# Minibinder interface on a Lokiarchaeota Roadblock/LAMTOR2 protein

The binder covers a patch of loops, strand residues and a helix end, where acidic side chains lie beside exposed methionine, proline and leucine. This surface belongs to the Roadblock/LAMTOR2 domain-containing protein of Candidatus Lokiarchaeota archaeon. Nothing here is measured: all structures and outcomes are computed predictions.

Target sequence: MADKDKVEQLLAEIMDQIPEVEGLIAADFDGNVLTGQTLTSMDHSKIVEETINVLYASKNLTKQIEKGDINEIRLSSDEGFTLIIFGKELIFIALTGTDAAPSLGLIVRNLSVALSQF

Starting minibinder, 69 residues: LEHERKVAERIFGKAQENYRDTLAKFKATTDKKEGARLQAALNFLSKKLGIVKAKIERLKELEAEEAAS

This is the structural model for those sequences.
Amino acid sequence: MADKDKVEQLLAEIMDQIPEVEGLIAADFDGNVLTGQTLTSMDHSKIVEETINVLYASKNLTKQIEKGDINEIRLSSDEGFTLIIFGKELIFIALTGTDAAPSLGLIVRNLSVALSQF
Amino acid sequence: LEHERKVAERIFGKAQENYRDTLAKFKATTDKKEGARLQAALNFLSKKLGIVKAKIERLKELEAEEAAS
Repeated sequence: MADKDKVEQLLAEIMDQIPEVEGLIAADFDGNVLTGQTLTSMDHSKIVEETINVLYASKNLTKQIEKGDINEIRLSSDEGFTLIIFGKELIFIALTGTDAAPSLGLIVRNLSVALSQF
Repeated sequence: LEHERKVAERIFGKAQENYRDTLAKFKATTDKKEGARLQAALNFLSKKLGIVKAKIERLKELEAEEAAS
């Protein structure tokens, strides 16, 4: 359903606008990668697979604590942030370093706007 | 301004390193699919390098203007 070329264009624009973004990956909920650009060589399909596992575990958690549907996941790690945003049909994954902490809100906002088009 | 420039400089350095590594792999590979993948990565990294360098230069200009006022 989602237009791969449109997704590629929107994510490329975000990558250009926010230099501290080190990677952007778009996939569907079946684990298919639509597009991916990462600063270093990474297995995008494996990243999406693991992201979907995290999503399902997180859905179970928010259900158990009665907080409703999950909206986003942010992972804070030793070497950076992983931002996972969900839409109706697509998952967007953004990767940054630790020094991008002031930009996380801007990145999520841009990705959410892009995601709303699908 | 100084924080934004330092972030951009870190990204530039990382992109340079990965461009060099990716180019070495591209020159060494004989597999057609791998070569195409590596070429796409080089194109992306080249574009990223250009955009980030322009940002660094712009930030340096703004820092110089701030210091002069």

Two binder helices meet the target. On helix 1, His3, Val7, Arg10, Ile11 and Lys14 face the target's acidic Glu20, Glu22 and Asp99. On helix 2, Phe44 and Leu45 cover target Met15, Gln37 and Leu39, Lys47 pairs with target Asp16, and Lys48 hydrogen-bonds to the target backbone at Pro19 and Val21. Each variant is made from the running best, initially this design, and compared with it.

## The nonpolar surface at target Met15, Pro19 and Leu39

Ala8Leu: predicted binding improves over the running best. Alanine at this helix 1 position makes no lasting contact, whereas leucine reaches target Pro19. Covering the proline ring with a nonpolar side chain probably outweighs a new close approach between two negative charges, binder Glu4 and target Glu20. Leu8 is carried forward.

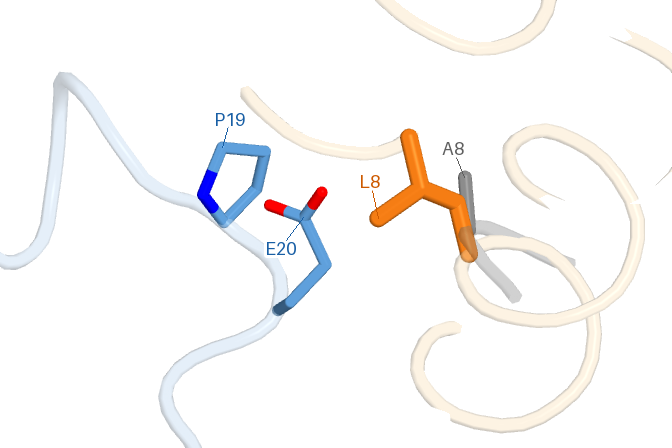
Ala8Leu beside target Pro19 and Glu20, with the old side chain in gray, the new one in orange and target residues in blue. The close-ups each come from a single predicted structure, whose polar contacts are dashed; some don't hold up in repeat predictions, and the text doesn't count them.

The Phe44Lys variant, modelled with the target, is seemingly a much weaker binder. Phe44 on helix 2 lies against target Met15 and Gln37, and with lysine there the binder has no reliable placement. A flexible, charged chain is probably a poor substitute for the broad ring over methionine. Phe44 stays.

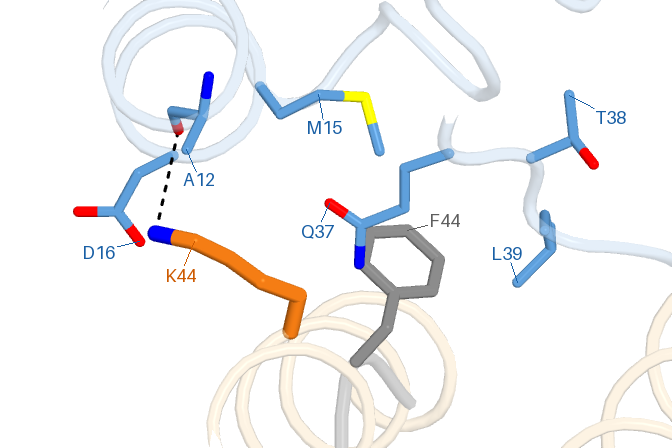
Phe44Lys with target Met15, Asp16, Gln37 and Leu39.

With Leu8Gly + Leu45Ile, the predicted interaction is undermined. Gly8 gives up target Pro19, and Ile45 on helix 2 only grazes target Thr38 and Leu39, where leucine rested against Leu39. The binder shifts, gaining a salt bridge from Arg10 to target Glu79 but losing the hydrogen bond from His3 to the target's Asp99 backbone. Poorer packing at either site could be responsible, as could glycine's low helix propensity. Neither mutation is kept.

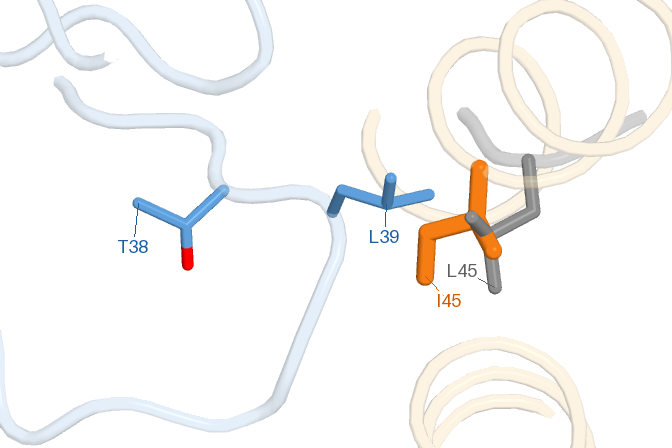
Leu45Ile next to target Thr38 and Leu39.

Lys14Ile + Glu57Lys: computed binding improves on the running best. In that design, Lys14 on helix 1 touches target Leu39 but no longer shows its starting salt bridge to Glu22. Isoleucine keeps the Leu39 contact, and binder Asn18 and Phe44 now join it, while Val7 leaves target Glu20. Position 57 on helix 2 has no stable contact in either form. A more nonpolar cover for Leu39 is a plausible cause, though the mutations are not tested separately. Both are carried forward.

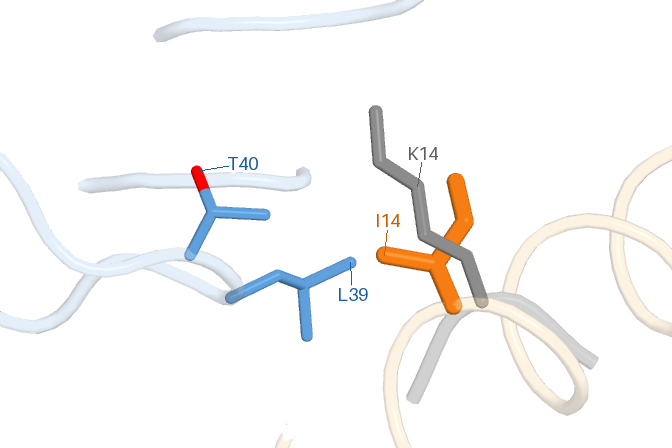
Lys14Ile next to target Leu39 and Thr40.

In the modelled complex, the Arg37Glu variant seems about the same as a binder. Neither side chain at this helix 2 position engages the target, which may be why reversing the charge matters so little. The running best keeps Arg37.

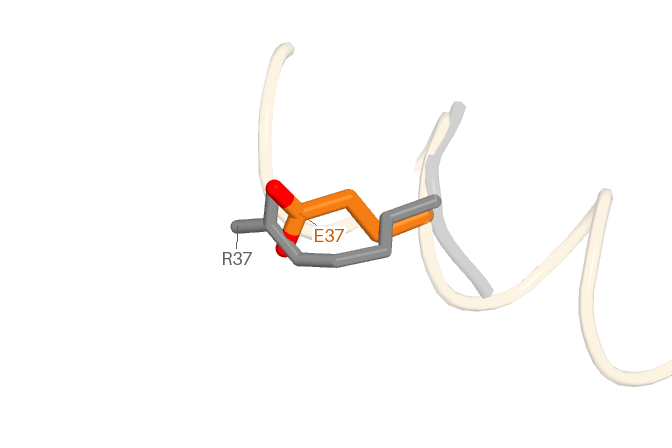
Arg37Glu, with no target residue near enough to be drawn.

Due to Leu8Gln + Leu45Ala, the computed interaction is severely undermined. The two leucines cover target Pro19 and Leu39 respectively, and without them the binder's position is uncertain. Making one polar and shortening the other probably removes hydrophobic contact from both helices at once. Both leucines stay.

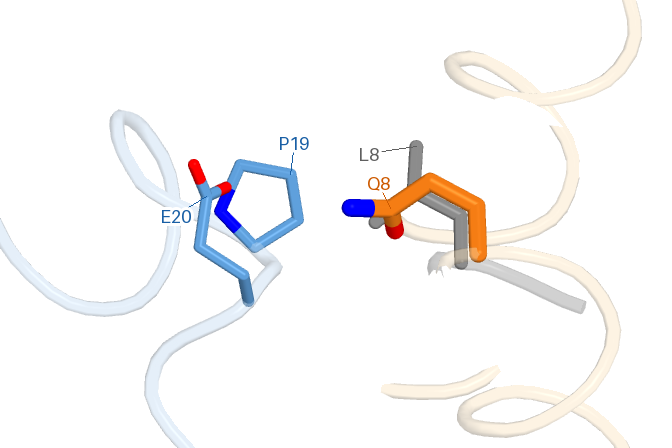
Leu8Gln, laid onto the earlier design's pose, near target Pro19 and Glu20.

Ile11Thr + Ala15Tyr + Phe44Arg: predicted binding deteriorates sharply versus the running best. On helix 1, Ile11 lies against target Glu20 and Glu22 and Ala15 just brushes target Leu39, while Phe44 spans target Met15, Gln37 and Leu39. The variant yields no dependable complex. Loss of the phenyl ring is a likely contributor, although a polar threonine or bulky tyrosine could add to the cost. The set is dropped.

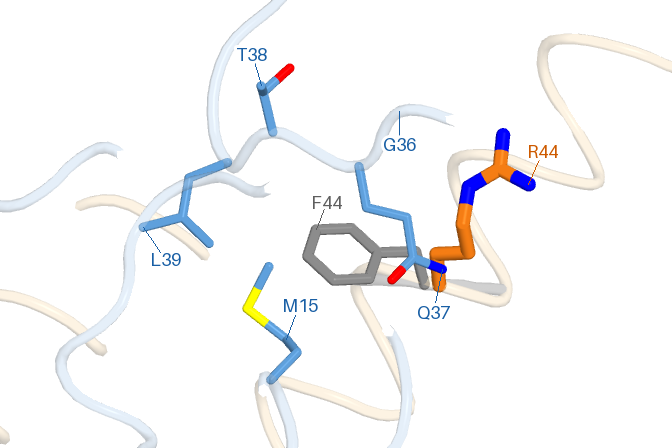
Phe44Arg, overlaid on the earlier design's pose, with target Met15, Gln37 and Leu39.

## The acidic patch and the backbone at target Thr38

The Ile11Val + Thr30Ser + Ala41Gln variant is modelled as a stronger binder. Val11 keeps target Glu20 but releases Glu22, while binder Leu8 gains contact with Glu20 and Arg10 settles against target Asp99. On helix 2, Gln41 hydrogen-bonds to the backbone of target Thr38, which alanine's side chain cannot do. Position 30, in the binder's loop, stays out of the interface. The new bond and a better fit of helix 1 may both help, but their shares are unknown. All three mutations are carried forward.

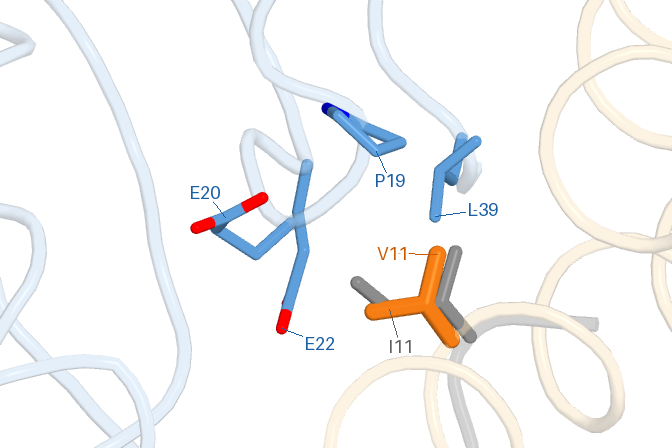
Ile11Val among target Pro19, Glu20, Glu22 and Leu39.

With Leu8Ile + Val11Ser, the interaction is predicted to be greatly weakened. Leu8 covers target Pro19 and Glu20, and Val11 also rests on Glu20; the variant has no well-defined placement. Isoleucine branches closer to the backbone and serine is small and polar, so together they may fit this target loop poorly. Neither is kept.

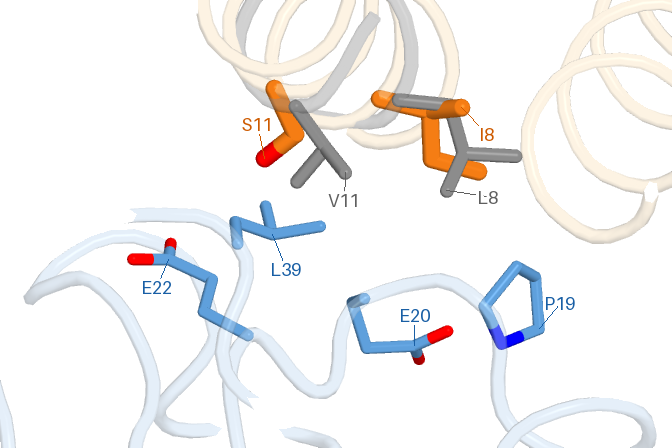
Leu8Ile + Val11Ser, laid onto the earlier design's pose, with target Pro19, Glu20, Glu22 and Leu39.

Arg10Tyr + Lys47Asn + Ile51Asn: expected binding falls far below the running best. Arg10 forms salt bridges with target Glu22 and Asp99, while on helix 2 Lys47 pairs with target Asp16 and Ile51 leans against it. The neutral replacements cannot form salt bridges, and lost charge pairing probably helps explain why no trustworthy complex emerges. The running best is unchanged.

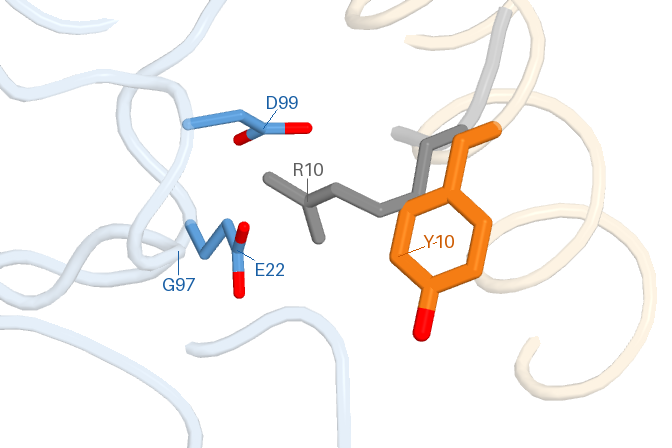
Arg10Tyr, superimposed on the earlier design's pose, near target Glu22, Gly97 and Asp99.

The Gln41Arg variant, modelled in complex, appears to be a much weaker binder. Arginine keeps the hydrogen bond to the target's Thr38 backbone and also reaches that of Leu39. Elsewhere, binder Leu8 and Val11 lose target Glu20, and Lys48 trades its packing against target Met15 for a backbone hydrogen bond. The longer side chain may disturb packing that is worth more than the added bonds. Gln41 stays.

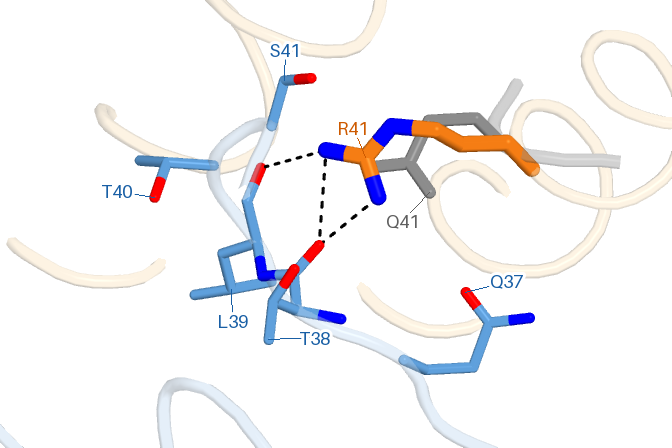
Gln41Arg along the target stretch from Gln37 to Ser41.

## The face around target Met15 and Gln37

Due to Phe44Arg, this time alone, the modelled interaction is badly undermined. Arginine touches target Ala12 and Met15, forms a salt bridge with Asp16 and hydrogen-bonds to Gln37, but lacks phenylalanine's contact with Leu39. The binder moves, and its His3 and Val7 come away from target Asp99. Taken with the lysine result, this suggests that polar contacts do not make up for a ring bridging Met15 and Leu39. Phe44 is retained.

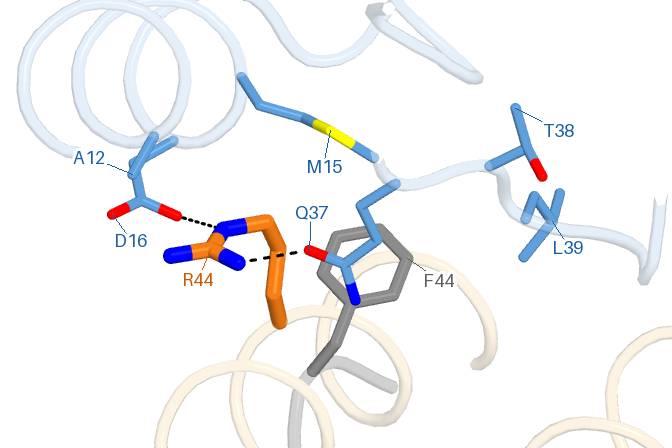
Phe44Arg with target Ala12, Met15, Asp16, Gln37 and Leu39.

Arg10Asn + Ala15Gly + Gln41Trp: computed binding deteriorates steeply versus the running best. Arg10's salt bridges to target Glu22 and Asp99, Ala15's light touch on target Leu39 and Gln41's bond to target Thr38 are all at stake, and the variant cannot be placed with confidence. Lost charge, a more flexible helix and tryptophan's bulk are each possible causes. The set is discarded.

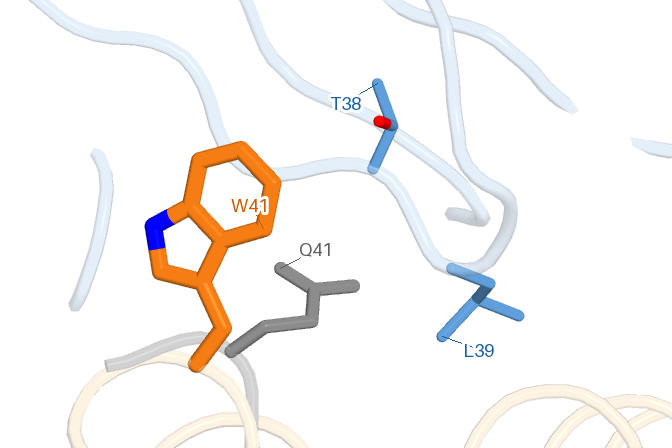
Gln41Trp, laid onto the earlier design's pose, beside target Thr38 and Leu39.

The Phe44Val + Lys48Arg + Val52Thr variant is predicted to be a far weaker binder. Lys48 runs along target Met15, Pro19 and Leu39 and hydrogen-bonds to the backbone of Pro19 and Val21; Val52, a turn further along helix 2, only skims Pro19. No reliable arrangement is found for the variant. Valine may be too small to replace the ring at 44, and arginine's broad tip may not fit where lysine's does. None is adopted.

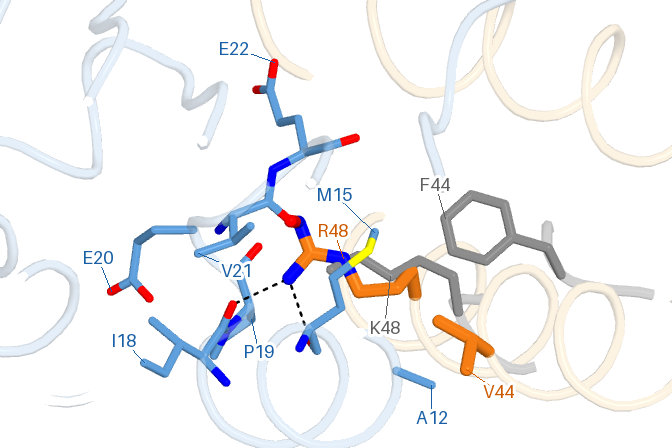
Phe44Val + Lys48Arg with target Met15, Pro19, Val21 and nearby residues.

## Target Glu22, Asp99 and the Pro19 loop

With Arg10Lys + Lys55Met, the predicted interaction is heavily undermined. Arg10 bridges target Glu22 and Asp99, whereas Lys55 on helix 2 hardly reaches target Pro19. The variant's placement is uncertain even though position 10 stays positive. Arginine's forked tip may span both carboxylates better than lysine can, but an effect of Lys55Met cannot be excluded. Both mutations are dropped.

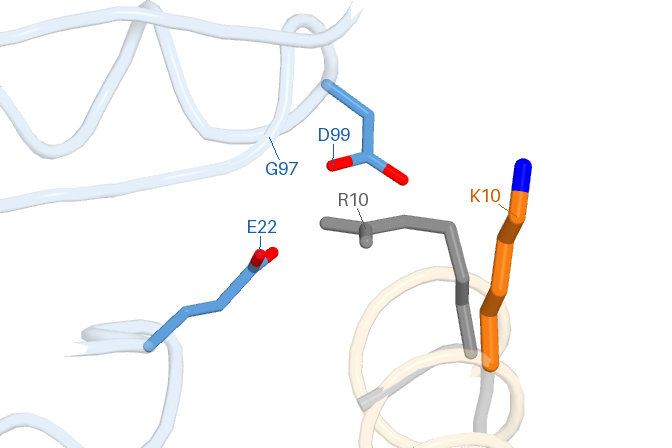
Arg10Lys, overlaid on the earlier design's pose, near target Glu22, Gly97 and Asp99.

Val11Leu: modelled binding deteriorates greatly versus the running best. Leucine keeps target Glu20 and adds Glu22, but binder Leu8 loses Glu20, Arg10 no longer lies against target Asp99, and binder Glu4 again approaches the like-charged Glu20. The larger side chain probably keeps its neighbours from seating, as the earlier isoleucine may also do. Val11 stays.

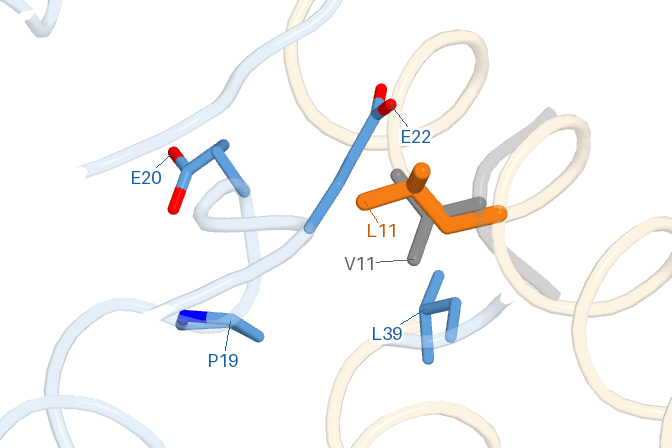
Val11Leu among target Pro19, Glu20, Glu22 and Leu39.

The Phe44Trp + Lys48Phe + Lys55Arg variant, as modelled, seems a much weaker binder, with no dependable position on the target. Phenylalanine at 48 cannot donate lysine's hydrogen bonds to target Pro19 and Val21, and tryptophan may be too large for the site over target Met15. Lys55 has only a marginal contact to lose, but the three effects cannot be separated. The running best stands.

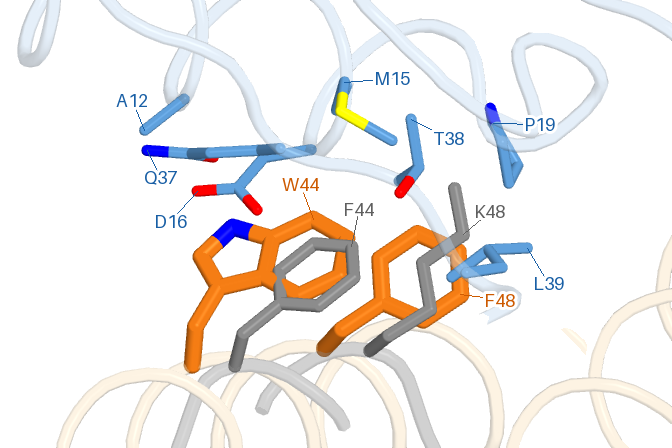
Phe44Trp + Lys48Phe with target Met15, Pro19, Gln37 and Leu39.

## The whole interface

The best design overall carries Ala8Leu + Ile11Val + Lys14Ile + Thr30Ser + Ala41Gln + Glu57Lys. It is predicted to bind far better than the starting design, and its interface is modelled with confidence.

Final sequence: LEHERKVLERVFGIAQENYRDTLAKFKATSDKKEGARLQAQLNFLSKKLGIVKAKIKRLKELEAEEAAS

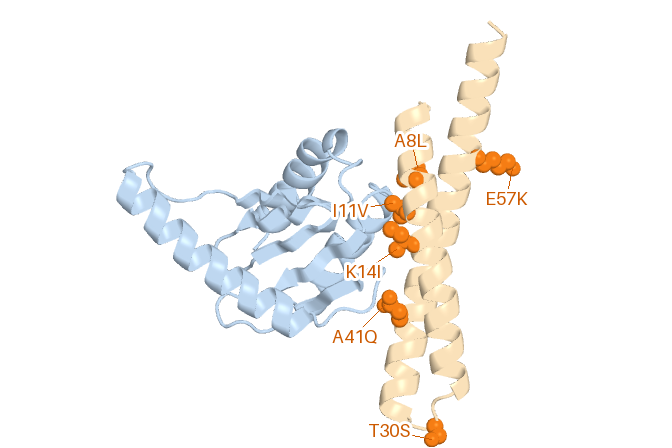
The final complex, with the target in pale blue, the binder in pale orange and side chains that differ from the start as orange spheres.

On binder helix 1, the predictions favor leucine at 8 over target Pro19, a compact valine at 11 against target Glu20, and arginine at 10 between target Glu22 and Asp99. Isoleucine at 14 appears to suit target Leu39.

On helix 2, they favor phenylalanine at 44 across target Met15, Gln37 and Leu39, with leucine at 45 beside it. Glutamine at 41 and lysine at 48 supply hydrogen bonds to the target backbone, and lysine at 47 complements target Asp16. Single mutations support the preferences at 8, 11, 41 and 44; the others rest on contacts and combined mutations.

The predictions disfavor a positive charge at 44, leucine at 11 and arginine at 41, along with combinations that replace Arg10 or Lys48 or strip nonpolar bulk from 8 and 45. Above all, they favor preserving the fit over the target's Met15, Leu39 and Pro19 loop, even where a longer side chain offers an extra hydrogen bond or salt bridge.